# Tuning an antibody against an EF-Tu C-terminal domain protein

The target is a *Hymenobacter* protein annotated as containing a translation elongation factor EFTu/EF1A C-terminal domain, and the sequence here may be just one domain of it. The binder is an antibody Fv. Every structure and binding effect described here is computed, not measured.

Target sequence: MKNSETKRLELDFTCSLPEVRLRPGLRTSVWAEDAPEYCTPCEFQQVAGSSAPVRVKVVVLDPDDRITERYVHATFYFGHPGRIVGYGQLVALVGEED

Starting design: VH: QVQLQESGPGLVKPSETLSLTCTVSGGSITSSRYFWGWIRQPPGKGLEWIGSIYYKGFTLYNPSLKSRVTISVDTSKNQFSLKMNSMTAADTAVYYCARLVMLERTTKSAGVDFYLDYWGQGTLVTVSS VL: QSALTQPPSVSGAPGQRVAISCTGSSANIGGGYVVHWYQQLPRTAPKLLIYGNDERPSGVPDRFSGSQSGTSASLVITGLQPEDEADYFCQSMDFSLFAVVFGTGTKVTVL

Co-folded model of the target and the binder:
């Protein structure tokens, strides 16, 4: 089984900061609600829709394979703990191309 | 023990593209948790981070430079590279490559953080006609 | 790009104490990002001096110490030595830029 150190997450996302322009190429940090100590870099790749929740695809650096299928439906936070950019529920892990 | 060495031209004409390569020895570029970055320092001035790359291709760029910068990695040669197009006199600087250590959230840091633990010797790049 | 603000220079006699401030904003130090410090001896590359606000890498003397409070950080050198004459830079992450940002630099002069 190929260990992917990058994961592609599909989420239903709500932006919490009105000054943040949600668009492809937006870079920030992400963590699962139950594991805030494992904060990691991410980049928004696709943003579909205009009203919350917005369907997004996000590439996440996950070198320890901490984000698994068990997190489907879990809440993820984006930004950093003092300045939350937004949050979303994981819809699916999208397969990474070889 | 890890060593980084910049290589490339010391002189670039205005509007041309700078191309630099950093060779990593004494350690592998494919280590997880490291980013590999470029920093510049105009003569007599401060340090400016240009961008960094994870060996699998995930890049981070200084937003002010992103439009003209490309950072790439060649894992087979244990090297990473910088291309910066549309060079001007303001881009004259010493260019350093460096290893960035990614700190995950800790008791002291609320978010993703980086520090630069190994630096190359630097190479002066002069932009002149 | 906005840098972290440092005094341009500080000075002290051998054996004295000097402190270098590093002032950021709520987007970086004030947002909970830690501060790292680099020493740049004349005509050399920067070298990591302090990371994670107050951690010393192996080989850095304990006369160097760091701290952080609010939107600011401080590097303190006690027992100042002639070889400490160098430029010192602070560095943090900035979440609004999602970028590594450096301080403006401080020249330490040993009198």
């Amino acid at each position: 089984m190929k260990n992917s150190e990058t994961k592609r997450l599909e989420l239903d996302f709500t932006c919490s900061l009105p000054e943040v322009r949600l668009r492809p190429g937006l870079r920030t940090s992400v963590w699962a609600e139950d594991a805030p100590e494992y904060c990691t870099p991410c980049e928004f790749q696709q943003v579909a829709g205009s009203s919350a929740p917005v369907r997004v695809k996000v590439v996440v650096l996950d070198p320890d394979d901490r984000i698994t299928e068990r997190y489907v439906h879990a809440t993820f936070y984006f930004g950093h703990p003092g300045r939350i950019v937004g949050y979303g529920q994981l819809v699916a892990l999208v397969g990474e191309e070889d | 023990q890890v060593q980084l060495q910049e290589s490339g031209p010391g002189l670039v004409k205005p509007s041309e593209t700078l191309s630099l390569t950093c060779t990593v020895s004494g350690g592998s570029i494919t280590s997880s948790r490291y980013f590999w970055g470029w920093i510049r320092q105009p003569p007599g001035k401060g340090l400016e981070w240009i961008g960094s790359i994870y060996y699998k291709g995930f890049t981070l760029y200084n937003p002010s430079l992103k439009s003209r910068v490309t950072i790439s990695v060649d894992t087979s040669k244990n090297q990473f590279s910088l291309k910066m197009n549309s060079m001007t006199a303001a881009d004259t600087a010493v260019y350093y490559c460096a290893r960035l250590v990614m700190l995950e959230r800790t008791t002291k840091s609320a978010g993703v953080d980086f520090y630069l633990d190994y630096w190359g010797q630097g190479t002066l790049v002069t932009v002149s006609s | 790009q906005s840098a972290l603000t440092q005094p341009p220079s500080v000075s002290g006699a051998p054996g004295q104490r000097v402190a270098i401030s590093c002032t950021g904003s709520s987007a970086n130090i004030g947002g909970g990002y830690v501060v790292h410090w680099y020493q740049q001896l004349p005509r050399t590359a920067p070298k990591l001096l302090i990371y994670g606000n107050d951690e010393r890498p192996s080989g850095v003397p304990d006369r160097f110490s760091g701290s952080q409070s609010g939107t600011s950080a401080s590097l303190v050198i006690t027992g100042l030595q002639p070889e400490d004459e160098a430029d010192y830079f602070c560095q943090s992450m900035d979440f609004s830029l999602f970028a590594v940002v450096f301080g403006t630099g401080t020249k330490v002069t040993v009198l």

Heavy and light chain residues carry the prefixes H: and L:, and residues without a prefix belong to the target. Numbering runs sequentially along each chain.

In the starting design, CDR-H2 places H:Y54 and H:Y55 where both hydrogen-bond to E5, while H:F58 lies across the strand residues P41, C42, E43 and V59. H:F35 and H:M102 rest on L61. Further along CDR-H3, H:R105 reaches P36 and P81, and H:V112 covers C39 through P41. From the light chain, L:G31, L:Y33 and L:F95 gather around the target's H80, and L:F98 sits against R27, T28 and P41.

## Round 1: H:Y55R

H:Y55R is predicted to stabilize the complex. The CDR-H2 tyrosine leans on E5 and hydrogen-bonds to it, whereas arginine forms a salt bridge. A positive charge probably suits this acidic loop residue better than a neutral hydroxyl does. The change is carried forward.

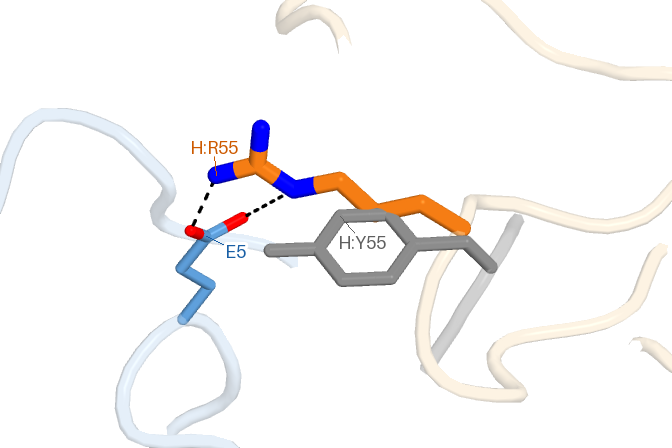
H:Y55R beside E5, with the old side chain in gray, the new one in orange and the target residue in blue. Here and below, any dashes link polar atoms that lie close in one sampled model; the text goes by what most predictions agree on, which may be fewer bonds.

## Round 2: H:Y54E

Next door, H:Y54E is predicted to be deleterious. Glutamate still touches L61, but it replaces the hydrogen bond to E5 with a close approach between negative charges. Repulsion is the likely cost, and the tyrosine stays.

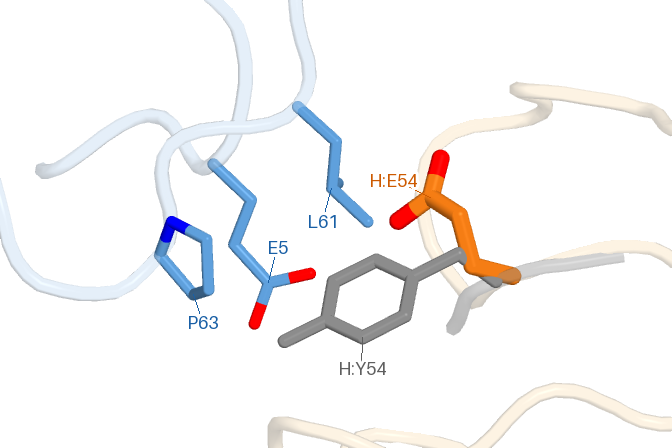
H:Y54E with target residues E5, L61 and P63.

## Round 3: H:R105I

With H:R105I in CDR-H3, the design is predicted to bind more weakly. In the best design so far, arginine lies along P36 and E37 and hydrogen-bonds to the P36 backbone. Isoleucine, shorter and nonpolar, keeps only E37, and the bond from H:Y54 to E5 also disappears. This loop may prefer a long, polar partner, and the arginine is retained.

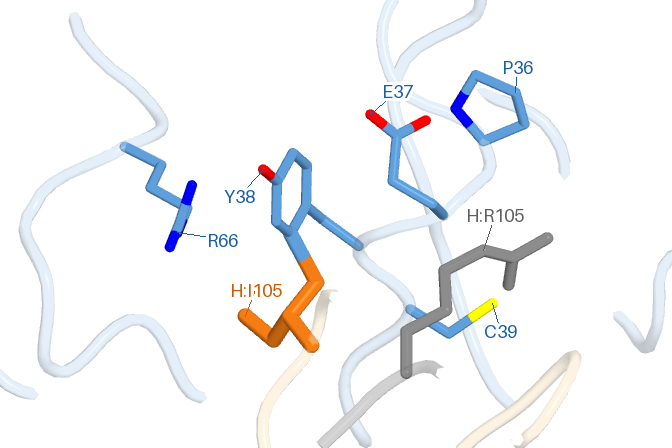
H:R105I near the target stretch from P36 to C39.

## Round 4: L:F98S

L:F98S is predicted to destabilize the complex severely and is discarded. The CDR-L3 phenylalanine spans R27, T28 and P41, a surface that serine is presumably too small to cover. The model cannot place this variant reliably, so there are no new contacts to read.

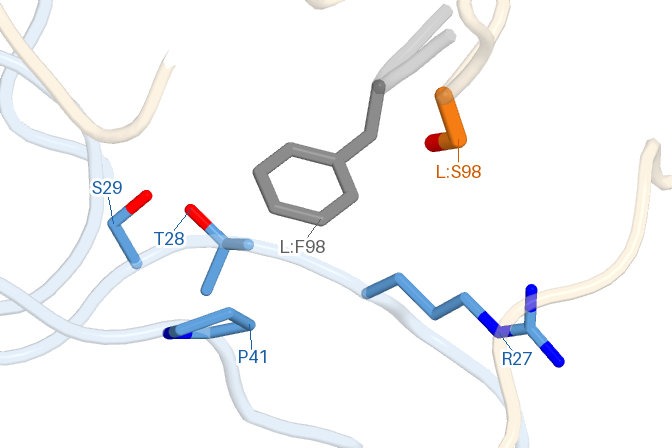
L:F98S with target residues R27, T28, S29 and P41.

## Round 5: H:K56R, H:R105G and L:F98V

Together, H:K56R, H:R105G and L:F98V make the design far less likely to bind, by the model. Beforehand, H:K56 only grazes M1 and N3, H:R105 holds P36 and E37, and L:F98 covers its strand patch. Afterwards, no dependable binding arrangement emerges. Shrinking two contacting side chains is a plausible cause, but the blame cannot be divided, and none of the changes is kept.

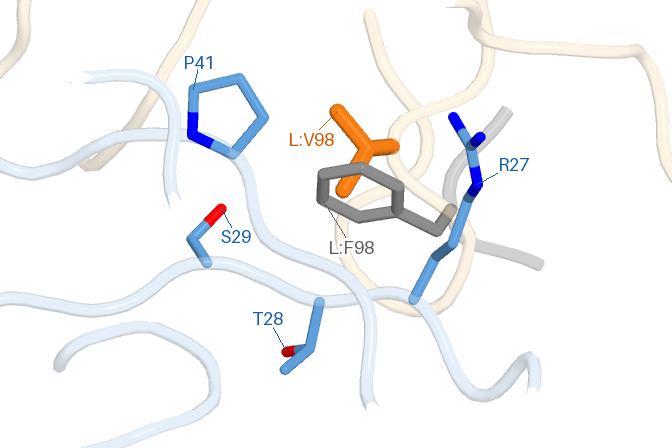
L:F98V with target residues R27 to S29 and P41.

## Round 6: L:F95L

L:F95L is predicted to be neutral. Leucine preserves this CDR-L3 position's contacts with H80 and R83 and adds G79, suggesting that a nonaromatic hydrophobic side chain can do the job. With no clear gain, phenylalanine remains.

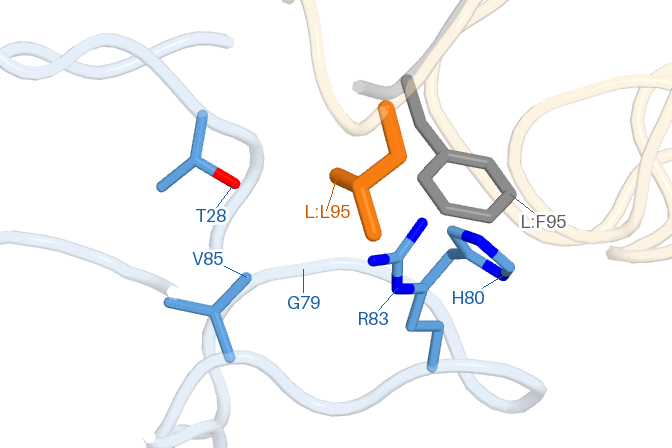
L:F95L among target residues including G79, H80 and R83.

## Round 7: L:S96G

Predicted binding is essentially unchanged by L:S96G. Serine only brushes R83, and glycine makes no lasting contact, so there seems to be little to lose here. The best design so far keeps its serine.

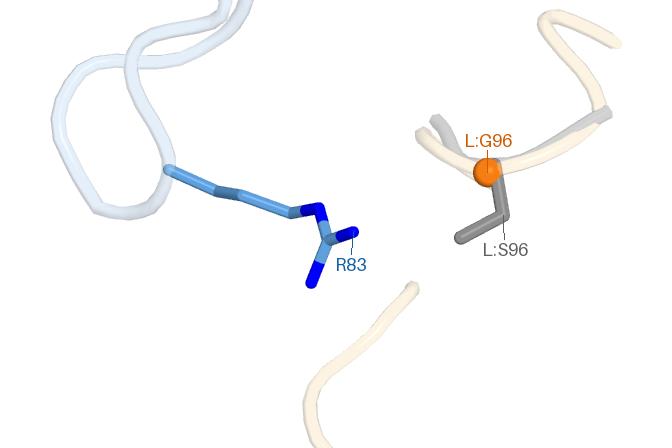
L:S96G near target residue R83.

## Round 8: H:K56R, L:F95L and L:F98I

The combination of H:K56R, L:F95L and L:F98I is predicted to destabilize the complex and is set aside. H:R56 stays at the fringe, near N3 and E5, and L:L95 keeps H80 and R83. L:I98 holds T28 and P41 but loses R27. Elsewhere, the salt bridge from H:R33 to D64 and the hydrogen bond from H:Y54 to E5 vanish. Since L:F95L is neutral alone, suspicion leans toward the other two changes, though neither is isolated.

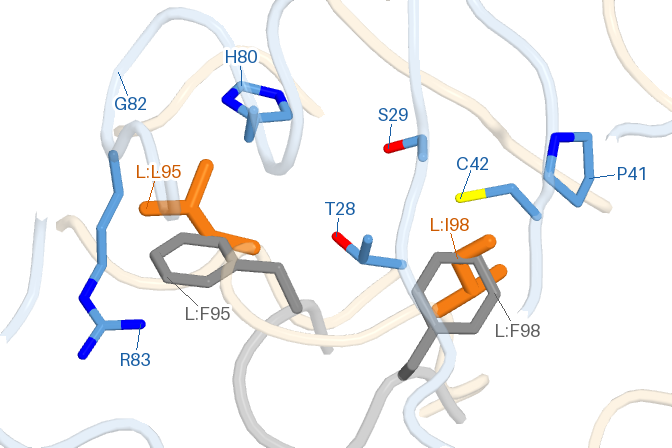
L:F98I and L:F95L with target residues including T28, P41, H80 and R83.

## Round 9: H:Y54D, H:Y61T and L:S96V

A design carrying H:Y54D, H:Y61T and L:S96V is predicted to bind much more weakly. Aspartate gives up the tyrosine's hydrogen bond and its contact with L61, and brings negative charge close to E5. H:F58 also loses C42. Several gains fail to compensate: H:T61 makes a backbone hydrogen bond to R27, L:V96 meets R83, and H:K56 meets E5. The echo of round 2 suggests that an acid at H:54 is part of the problem. All three changes are dropped.

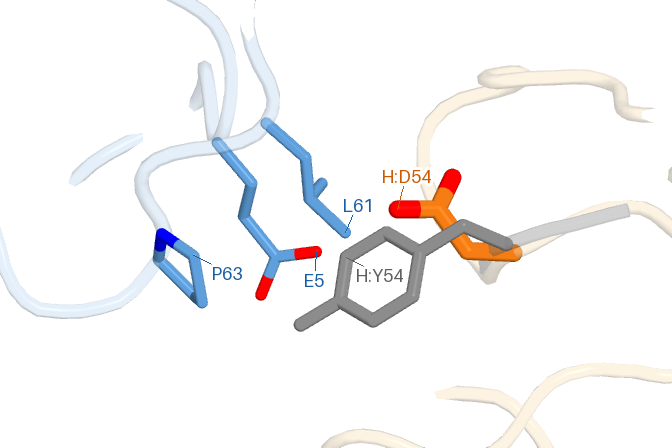
H:Y54D with target residues E5, L61 and P63.

## Round 10: H:E104Q

H:E104Q is predicted to be beneficial. In the best design so far, this CDR-H3 glutamate has no stable partner on the target. Glutamine is nearly the same size but can donate a hydrogen bond, and it makes one to the C39 backbone. Removing the charge may help too, since the glutamate lies near D64 in the starting model. Meanwhile, H:R105 picks up W31 and L:F98 picks up S29. The change joins H:Y55R.

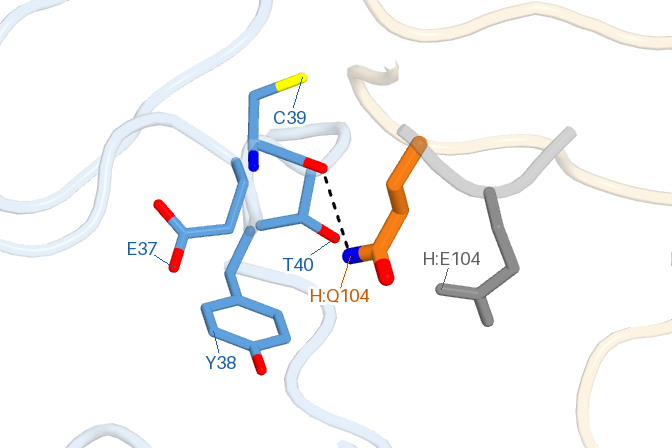
H:E104Q beside the target stretch from E37 to T40.

## Round 11: H:R55Y, H:R105G and L:G31A

By the model, H:R55Y, H:R105G and L:G31A leave the antibody less likely to bind. Returning to tyrosine trades the E5 salt bridge for a hydrogen bond. Glycine at H:105 abandons W31, P81 and the bond to the P36 backbone, and merely skims P36 and E37. L:A31 keeps the backbone hydrogen bond to H80, and L:F95 gains L17, G79 and V85. Rounds 1 and 3 make the heavy chain changes the likelier causes. The set is not adopted.

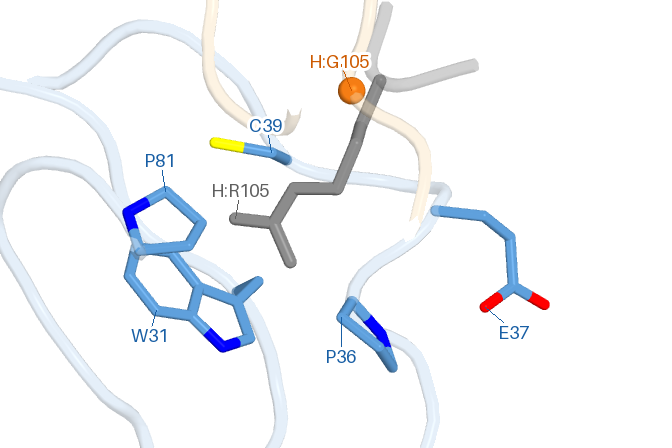
H:R105G with target residues W31, P36, E37, C39 and P81.

## Round 12: H:F114L, L:Y33R and L:F95E

H:F114L, L:Y33R and L:F95E are jointly predicted to be deleterious and are not kept. H:114 has no persistent target contact with either side chain, and L:R33 rests on H80 as the tyrosine does. L:E95 gains G79 and a hydrogen bond to T28 but leaves R83, despite their opposite charges. Farther away, H:R33 loses its salt bridge to D64 and H:F58 loses C42. These contacts do not single out a cause.

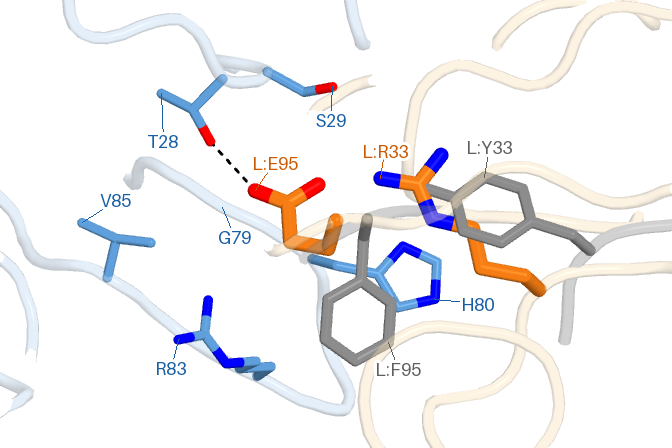
L:F95E and L:Y33R with target residues including T28, G79, H80 and R83.

## Round 13: L:F98V

On its own, L:F98V is predicted to be strongly deleterious. Valine still touches R27 and T28 but no longer reaches S29 or P41, and L:Y33 comes away from H80. Hydrophobic character alone appears insufficient here, and the breadth of the ring probably matters. This change could account for much of the loss in round 5. Phenylalanine stays.

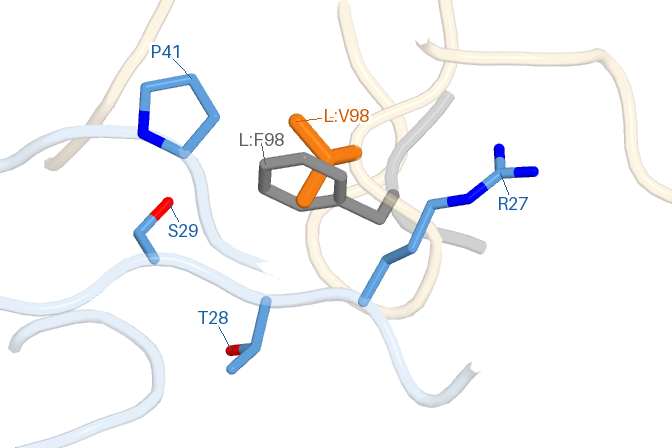
L:F98V against target residues R27, T28, S29 and P41.

## Round 14: H:M102F, H:A110P and H:G111L

With H:M102F, H:A110P and H:G111L, all in CDR-H3, the antibody is predicted to bind more tightly. H:F102 keeps P41 and exchanges L61 for T40. Where alanine only grazes H80 and P81, H:P110 nestles against W31, P36, C39 and P81, and its ring may also stiffen the loop. H:L111 makes only glancing contact, much like the glycine.

The effects spread. H:S32 gains a hydrogen bond to E5, H:R55 gains one to the N3 backbone, and H:R33 meets P63. In exchange, H:Q104 loses its bond to C39, and H:R105 loses W31 and its bond to P36. Better nonpolar packing is a reasonable explanation, but the credit belongs to the group, and all three changes are carried forward.

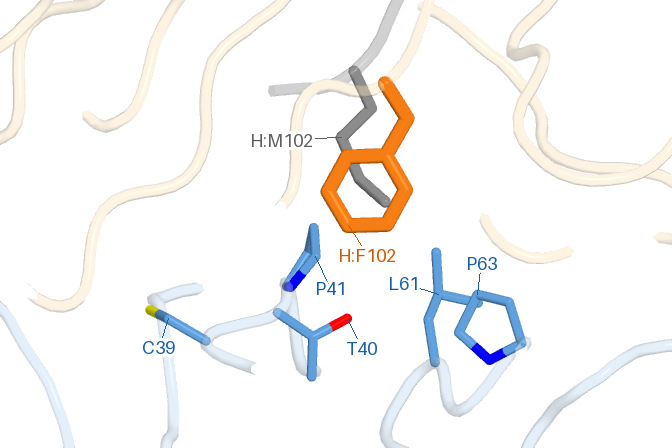
H:M102F with target residues including T40, P41 and L61.

## Round 15: H:Q104H, H:F114Y and L:F98M

Combining H:Q104H, H:F114Y and L:F98M is predicted to destabilize the complex greatly. In the best design so far, H:Q104 now lies against Y38 and hydrogen-bonds to its backbone, H:F114 just brushes P41, and L:F98 covers R27 to S29 and P41. The variant's placement is too uncertain to interpret. Losing the L:F98 ring fits earlier results, although the other changes may contribute. None is retained.

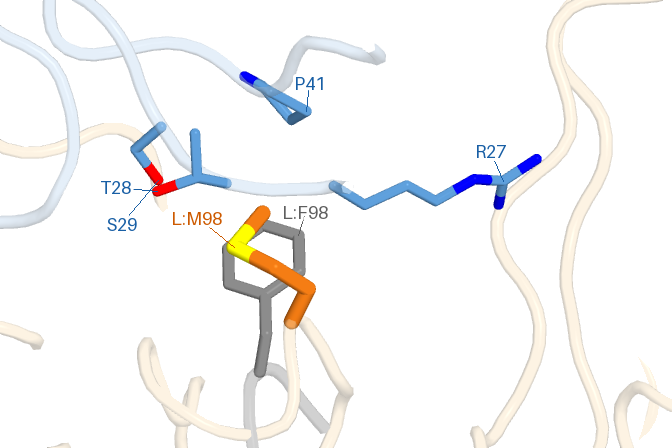
L:F98M with target residues R27, T28, S29 and P41.

## Round 16: H:F114W, L:Y33R and L:F98L

The model rates a design with H:F114W, L:Y33R and L:F98L as far less likely to bind. These changes enlarge a residue at the edge of P41, put a charge in place of the tyrosine on H80, and remove the ring over R27 to S29. No trustworthy complex results, so the ring's role is again an inference. The best design so far stands.

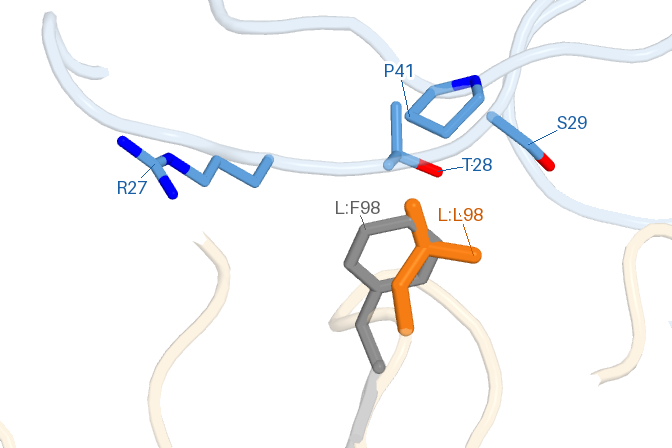
L:F98L with target residues R27 to S29 and P41.

## The resulting design

The overall best is the design from round 14, carrying H:Y55R, H:M102F, H:E104Q, H:A110P and H:G111L with an unchanged light chain. Its interface is modelled with confidence, and it is predicted to be far more likely to bind than the starting design.

Final design: VH: QVQLQESGPGLVKPSETLSLTCTVSGGSITSSRYFWGWIRQPPGKGLEWIGSIYRKGFTLYNPSLKSRVTISVDTSKNQFSLKMNSMTAADTAVYYCARLVFLQRTTKSPLVDFYLDYWGQGTLVTVSS VL: QSALTQPPSVSGAPGQRVAISCTGSSANIGGGYVVHWYQQLPRTAPKLLIYGNDERPSGVPDRFSGSQSGTSASLVITGLQPEDEADYFCQSMDFSLFAVVFGTGTKVTVL

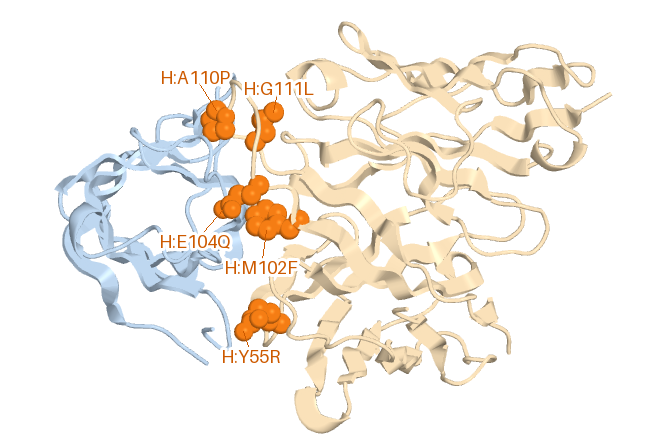
The whole final complex, with the target in pale blue, the binder in pale orange and the side chains that differ from the start as orange spheres.

## What this target wants from a binder

The predictions favor broad nonpolar cover over the strands around P41, supplied by H:F58, H:L60, H:F102, H:V112 and L:F98. The evidence is strongest for phenylalanine at L:98, since every design that replaces it fares worse. H:F58, H:L60 and H:V112 are never varied, so their case rests on contacts alone.

Around E5, the model prefers positive charge and hydrogen bond donors, with arginine at H:55 and tyrosine at H:54. Along the loop from P36 to C39, it favors neutral glutamine at H:104 and, as a package with H:F102, proline at H:110 and leucine at H:111. Near H80 and R83, either phenylalanine or leucine serves at L:95.

The predictions argue against acids at H:54 or H:104, against exchanging H:R105 for a shorter nonpolar residue, and above all against shrinking L:F98.